Target, the bacterial addiction module toxin RelE: MKKQQPQTRAKIAHNVKLLRQHGNKLGMPHSKSLGLGLYELRIRGKEELRFFYCFTSQRTIHLLHAFKKKTLQTPQKELDLALRRMKV

Starting nanobody: QVQLQESGGGLVQPGGSLRLSCAASGSISSFNLMGWYRQVPGKERELVATISRGGVSLFADSARGRFTISRGNAKNTVYLQMNNLKPEDTAVYYCWSRDLDTDYPDTWGQGTQVTVSS

The two are predicted to dock like this:
């Protein structure tokens, strides 16, 4: 039980709800387009969460990868995993 | 701050090949995307290909199968190999870079003309 992160779970649910409501129009500061239909959802808080996602041809949100960002730099492995999943 | 310099554009016959190069200099994030856009006069720029520092690439449908993209190791150079060129590939090609760790605007090169004449 991640008792010390109930605020984090609430922020995740809130940001996913915003993404479902706004789709590709969500924009900064919540989402950043990375080109070729790849997007990064940003959840700020005590721990910085990042979600890479894209949209299917039916405008459904496809979550590709999620990770905790501990520095200002995005770990290369996390980006590359999302990119590979997007190609399939 | 990143600066981009393109080279390798020119005139080529249909079916020919060109190799574009883009050298990045300045302060470069370790997790940037680099790639190429192109623009035909009267139309918006379109993304052609992008590549991560780890070498994972994505291509627009118009480029898939004919173009390849690669990065030089230590020099932060990106190459676009364009094969089997067609007249519709005629455009100004722009090198492009995005810093994934900041919200700074994208960086663009000055552009290099590629002309495929029949």

The site spans RelE's strands around Lys32, Leu34, Arg42 and Phe52, a loop carrying Lys69 and Leu72 to Thr74, and a helical stretch from Gln76 to Lys87. The nanobody's CDR3 reaches the strands and loop, while CDR2 lies along the helix. Both chains are numbered sequentially, without an antibody numbering scheme. All structures and binding changes here come from a computer model's assessment of predicted interfaces, not from measurement. Each mutant is compared with the parent, the best design so far.

Gly54Thr with Arg98Asn leaves predicted affinity about the same. Thr54 in CDR2 hydrogen-bonds to target Asp80, which glycine only grazed. Asn98 in CDR3 keeps arginine's hydrogen bond to the backbone of target Ser33 and adds one to Lys32, but no longer rests against Lys32 and Leu34. Gains and losses may cancel, and neither mutation is kept.

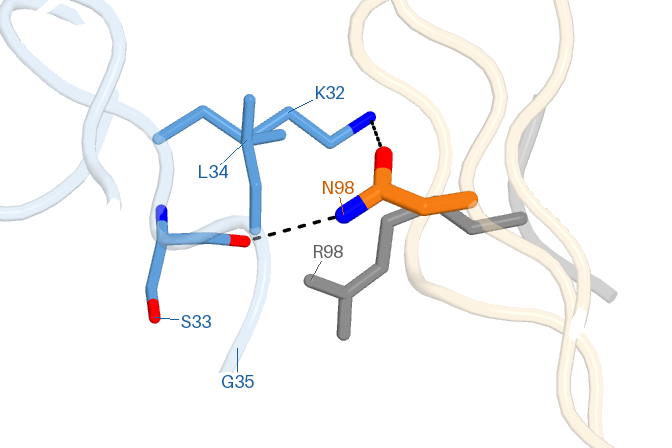
Arg98Asn beside target Lys32, Ser33, Leu34 and Gly35, with the old side chain gray, the new one orange and the target's residues blue. The close-ups each come from a single predicted structure, whose polar contacts are dashed; the text counts only contacts that most of the models share.

Arg98Met is predicted to bind more tightly and becomes the parent. Methionine gives up the hydrogen bond to target Ser33 but keeps the contact with Lys32 and Leu34. It probably suits this spot because it covers the leucine without bringing a positive charge near the lysine. Asparagine also removed the charge, but lacked that nonpolar contact.

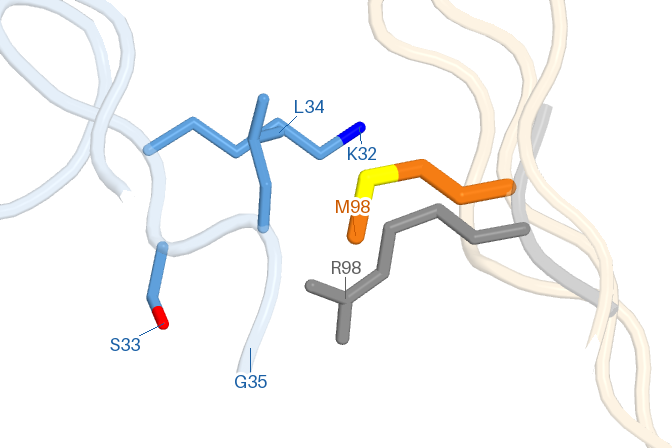
Arg98Met beside target Lys32, Ser33, Leu34 and Gly35.

With Arg53Ile in CDR2, predicted affinity falls. Isoleucine sits against target Gln76, which arginine only brushes in this parent, so the added contact does not explain the loss. A branched, nonpolar side chain may be a poor partner for the glutamine. Arg53 stays.

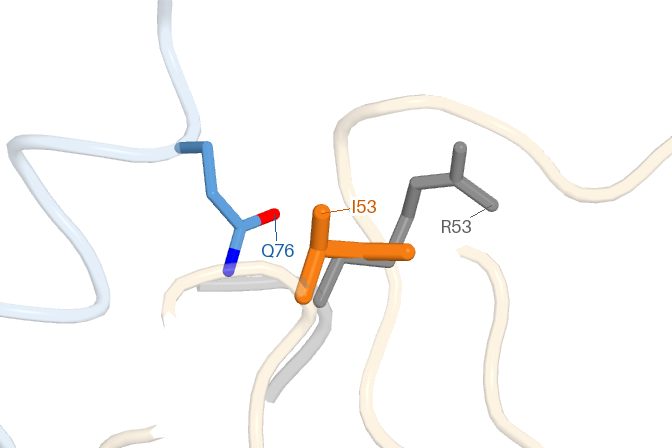
Arg53Ile beside target Gln76.

Ser52Ala is predicted to diminish binding sharply. In the parent, this CDR2 serine hydrogen-bonds to target Asp80, whereas the mutant cannot be placed reliably on the target. Alanine lacks only the hydroxyl, which suggests that this bond anchors CDR2 to the helix. The serine is retained.

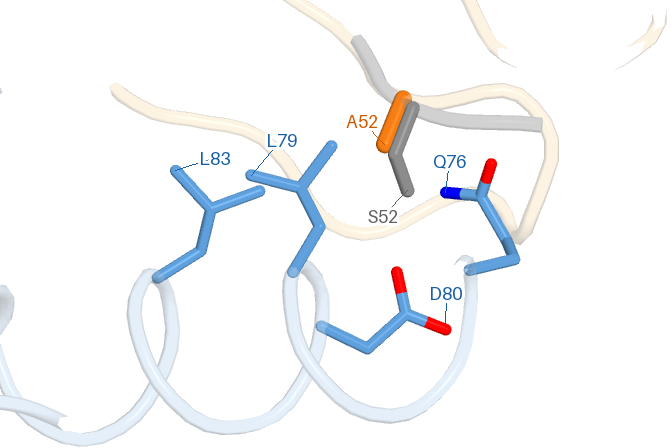
Ser52Ala with target Gln76, Leu79, Asp80 and Leu83.

Ser29Glu in CDR1 is predicted to boost binding and is carried forward. Neither side chain makes steady contact with RelE. Elsewhere, binder Leu100 gains contact with target Lys32 and Phe52, while binder Phe31 loses Pro75 and Leu79. The benefit looks indirect, perhaps from that rearrangement or from adding negative charge to a binder facing a basic target.

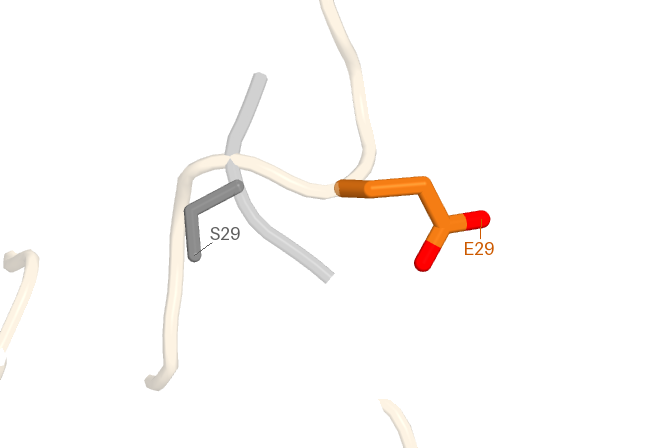
Ser29Glu, with the old binder laid onto the new pose and no target residue close enough to draw.

Thr102Ser leaves predicted binding essentially unchanged. This CDR3 position has no steady target contact in either parent or mutant, so the lost methyl group seems to matter little. The parent stands.

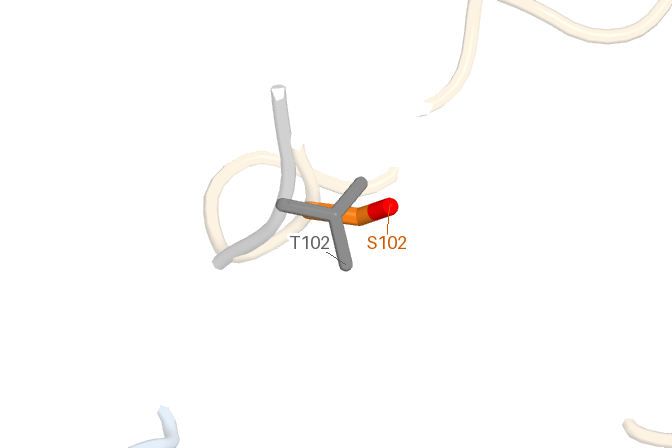
Thr102Ser, with no target residue close enough to draw.

The Leu100Ser mutant is predicted to bind more weakly and is set aside. Leucine lies among target Lys32, Leu34, Glu40 and Phe52, with its backbone hydrogen-bonded to Arg42. Serine instead sits by Gln73 and forms backbone hydrogen bonds with Thr74, and neighboring binder Asp101 loses part of its hold on that loop. A small polar residue apparently cannot fill the patch on the strands, letting CDR3 shift.

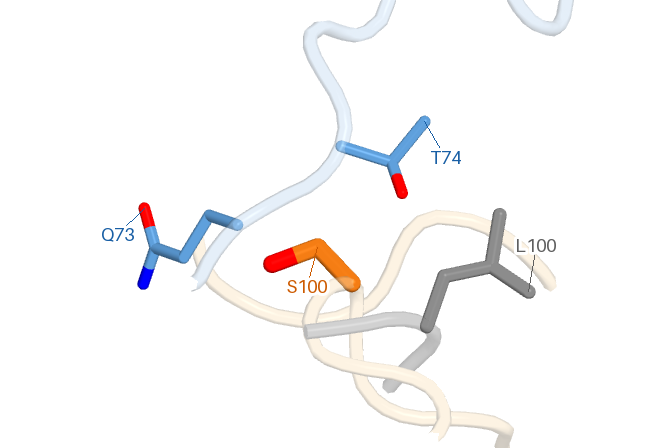
Leu100Ser near target Gln73 and Thr74, with the old binder laid onto the new pose.

Predicted affinity holds roughly level with Asn32His in CDR1. Asparagine hardly reaches target Thr74 and Leu79, while histidine touches both and hydrogen-bonds to the Thr74 backbone. Binder Asp101 loses contact with target Leu72, which may offset the gain. The mutation is not adopted.

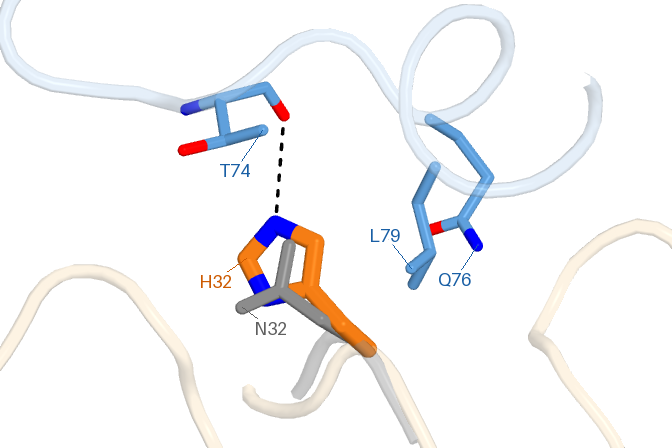
Asn32His beside target Thr74, Gln76 and Leu79.

For Ser52His, predicted affinity falls steeply. The serine's bond to target Asp80 again gives way to a complex the model cannot place with confidence. Histidine can donate a hydrogen bond, but its ring is probably too large here. Together with the alanine result, this points to a need for both small size and a donor, and Ser52 remains.

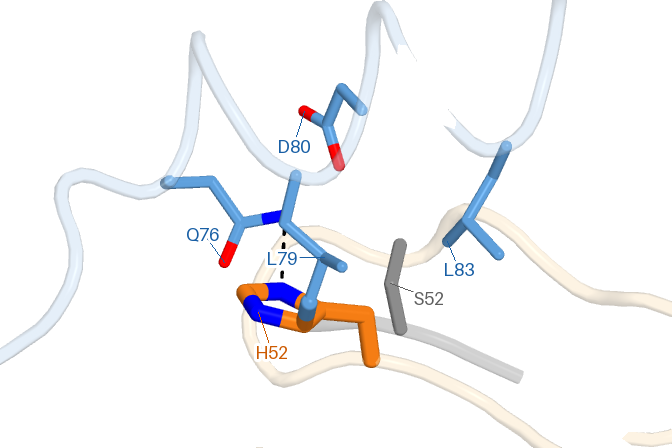
Ser52His with target Gln76, Leu79, Asp80 and Leu83.

Leu58Gln with Asp106Ile is predicted to diminish binding. In CDR2, leucine lies against target Leu83, Met86 and Lys87, whereas glutamine keeps only Leu83, adding a hydrogen bond to its backbone. In CDR3, isoleucine removes Asp106's salt bridge to target Lys32. Either loss could be responsible, and both mutations are dropped.

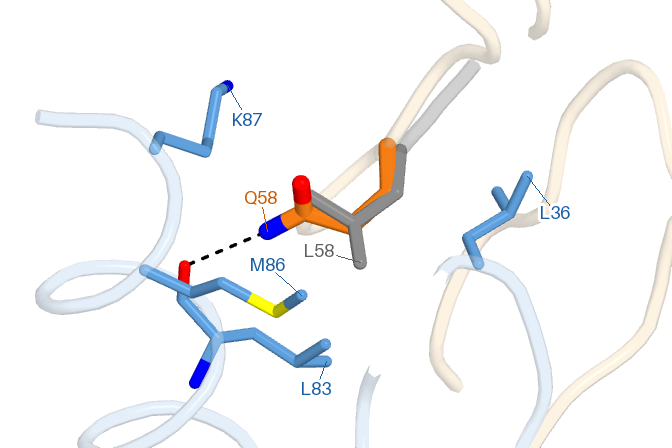
Leu58Gln beside target Leu36, Leu83, Met86 and Lys87.

Asp101Glu in CDR3 is predicted to bind more weakly. Both acids form a salt bridge with target Lys69, touch Leu72, Gln73 and Thr74, and hydrogen-bond to the side chain and backbone of Thr74. The contacts therefore do not explain the difference, though the longer, more flexible glutamate may fit the same arrangement less comfortably. Aspartate stays.

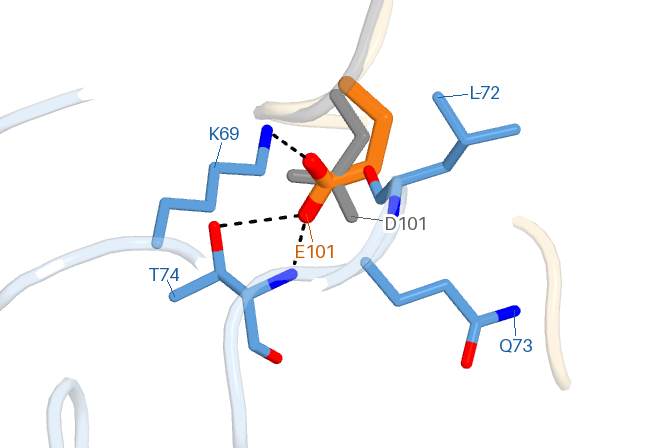
Asp101Glu beside target Lys69, Leu72, Gln73 and Thr74.

With Ile28Leu and Met34Leu together, predicted affinity rises, and this mutant becomes the parent. Neither CDR1 position touches RelE steadily before or after. The pair may help the loop settle against the nanobody's core, but the contacts offer no explanation and the two effects cannot be separated.

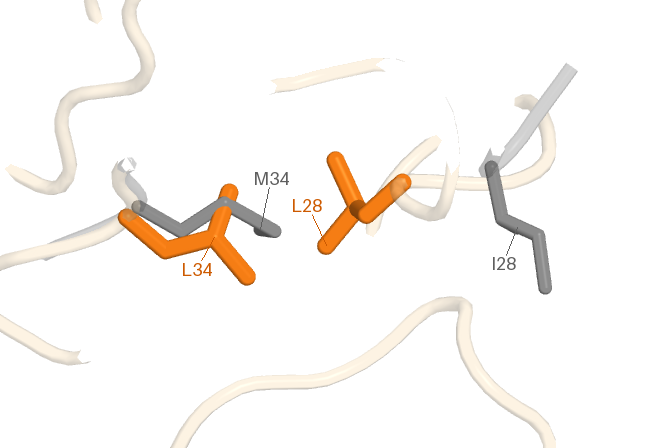
Ile28Leu and Met34Leu, with no target residue close enough to draw.

Arg53Met with Leu58Phe is predicted to bind much more weakly. In this parent Arg53 hydrogen-bonds to target Gln76, and methionine keeps the contact without the bond. Phe58 reaches target Leu36 and retains Leu83 and Met86, but loses Lys87. The missing polar partner, the bulkier ring or both could be at fault, and neither mutation is kept.

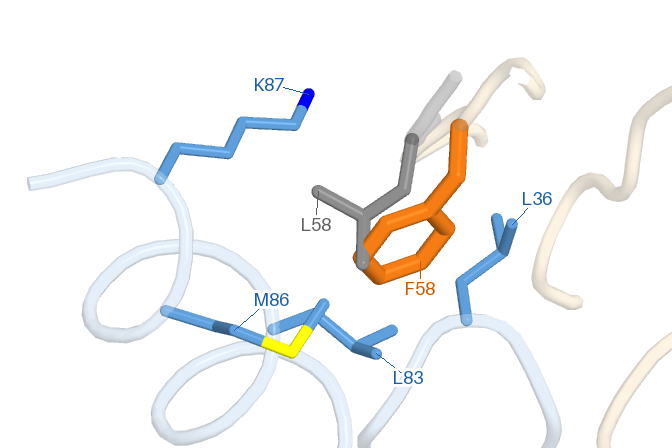
Leu58Phe beside target Leu36, Leu83, Met86 and Lys87.

Leu100Arg brings a large fall in predicted affinity and is discarded. Like serine, arginine leaves target Lys32, Leu34 and Phe52 for Gln73 and Thr74, and binder Asp101 again loses some of its loop contacts. New hydrogen bonds, including those from binder Thr102 to target Lys32 and Glu40, do not compensate. A positive charge is probably unwelcome on a partly nonpolar patch bordered by Lys32 and Arg42.

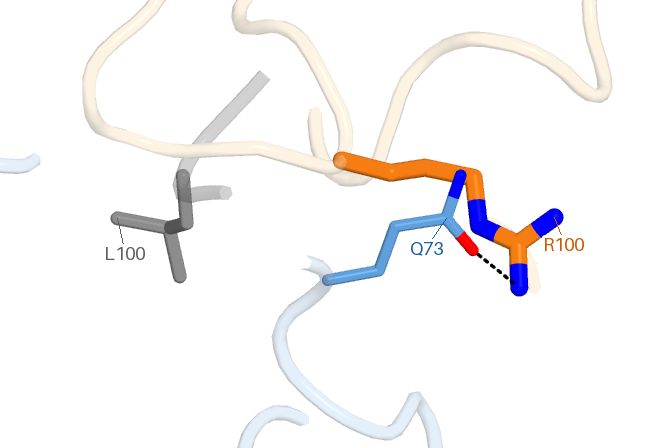
Leu100Arg near target Gln73, with the old binder laid onto the new pose.

The combination of Arg53Gln, Ser57Tyr, Leu58Phe and Asp101Asn is predicted to diminish binding severely. In the parent these positions engage target Gln76, the Leu83 to Lys87 stretch and the Lys69 loop, but the mutant has no dependable modelled position. Asparagine lacks the charge for a salt bridge to Lys69, and two aromatic rings could crowd the helix. No single mutation can be blamed, and the parent is unchanged.

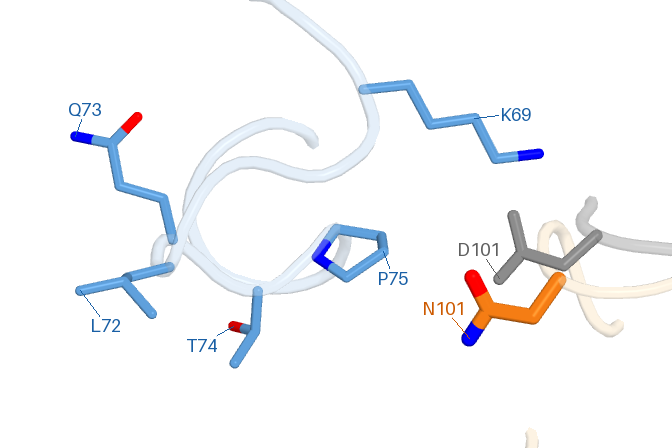
Asp101Asn with target Lys69, Leu72, Gln73, Thr74 and Pro75.

Tyr104Asp makes little difference to predicted binding. Neither the ring nor the acid at this CDR3 position contacts RelE steadily, which fits its tolerance of so different a side chain. The parent stands.

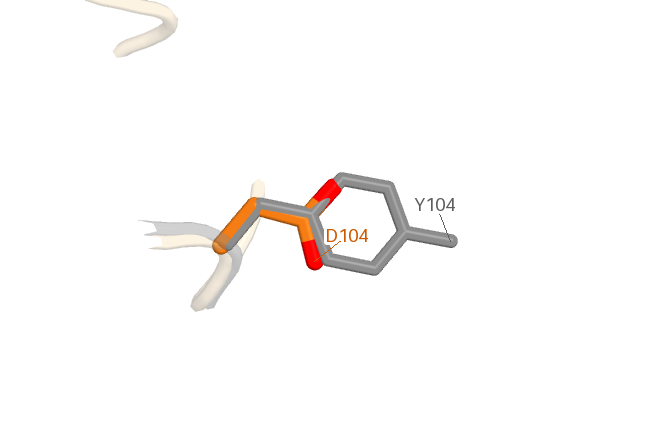
Tyr104Asp, with no target residue close enough to draw.

A mutant combining Arg53Gln, Leu100Met, Thr102Ser and Tyr104Asp is predicted to bind more tightly and replaces the parent. Met100 preserves leucine's contacts with target Lys32, Leu34 and Phe52 and the backbone bond to Arg42, and also reaches Glu40 and Thr74. Gln53 stays against target Gln76 without the hydrogen bond, and binder Asp106 loses its salt bridge to Lys32. Ser102 and Asp104 make no steady contact, and each was neutral alone. Methionine's reach is a plausible source of the gain, but Gln53 or the combination could equally account for it.

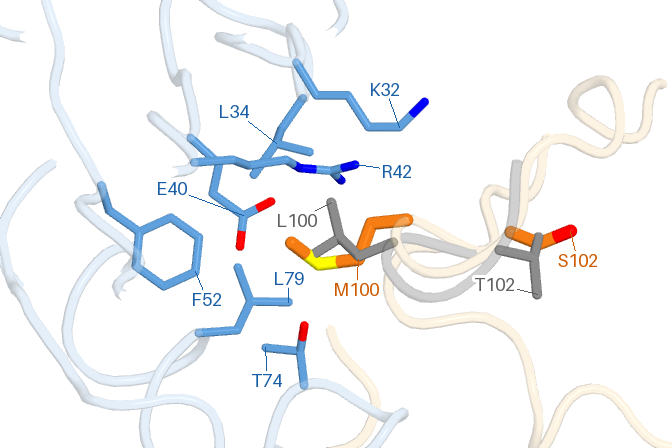
Leu100Met and Thr102Ser with target Lys32, Leu34, Glu40, Arg42, Phe52, Thr74 and Leu79.

This is the best design overall, carrying Ile28Leu, Ser29Glu, Met34Leu, Arg53Gln, Arg98Met, Leu100Met, Thr102Ser and Tyr104Asp. It is predicted to bind far more tightly than the starting nanobody, with a confidently modelled interface.

Final nanobody: QVQLQESGGGLVQPGGSLRLSCAASGSLESFNLLGWYRQVPGKERELVATISQGGVSLFADSARGRFTISRGNAKNTVYLQMNNLKPEDTAVYYCWSMDMDSDDPDTWGQGTQVTVSS

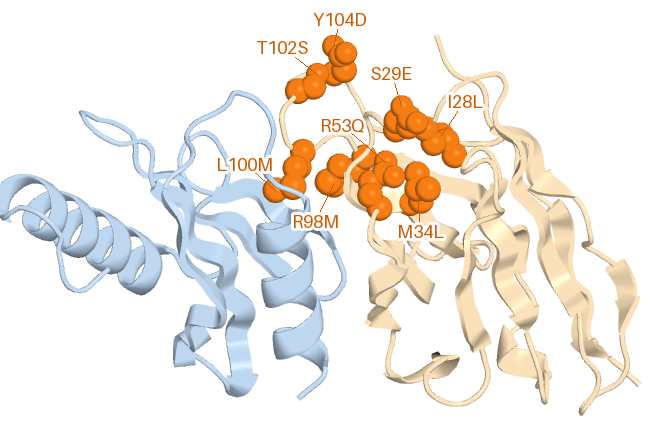
The whole final complex, with the target pale blue, the binder pale orange and the side chains that differ from the start as orange spheres.

Against RelE's strands, the predictions favor flexible nonpolar side chains: methionine at binder position 98 over target Lys32 and Leu34, and leucine or methionine at 100 over Leu34 and Phe52. Serine or arginine at 100 fares worse despite new hydrogen bonds. At the target loop they favor the short acid Asp101, paired with Lys69 and Thr74, over glutamate.

Along the helix they favor a small hydroxyl, Ser52, facing target Asp80, with alanine and histidine both to be avoided. Leucine looks the safest choice at 58, against target Leu83, Met86 and Lys87, although its replacements were only tried alongside other mutations. Position 53, beside target Gln76, appears to prefer arginine or glutamine to a nonpolar residue. Binder Leu33, Leu47, Val56 and Ser57 complete the modelled interface but were not tested individually.

Away from direct contact, positions 102 and 104 tolerate the changes tried, and the predictions favor Glu29 and the Leu28 and Leu34 pair in CDR1. Overall they favor keeping the polar anchors at 52 and 101 and covering RelE's nonpolar patches, while extra hydrogen bonds alone bring no dependable predicted gain.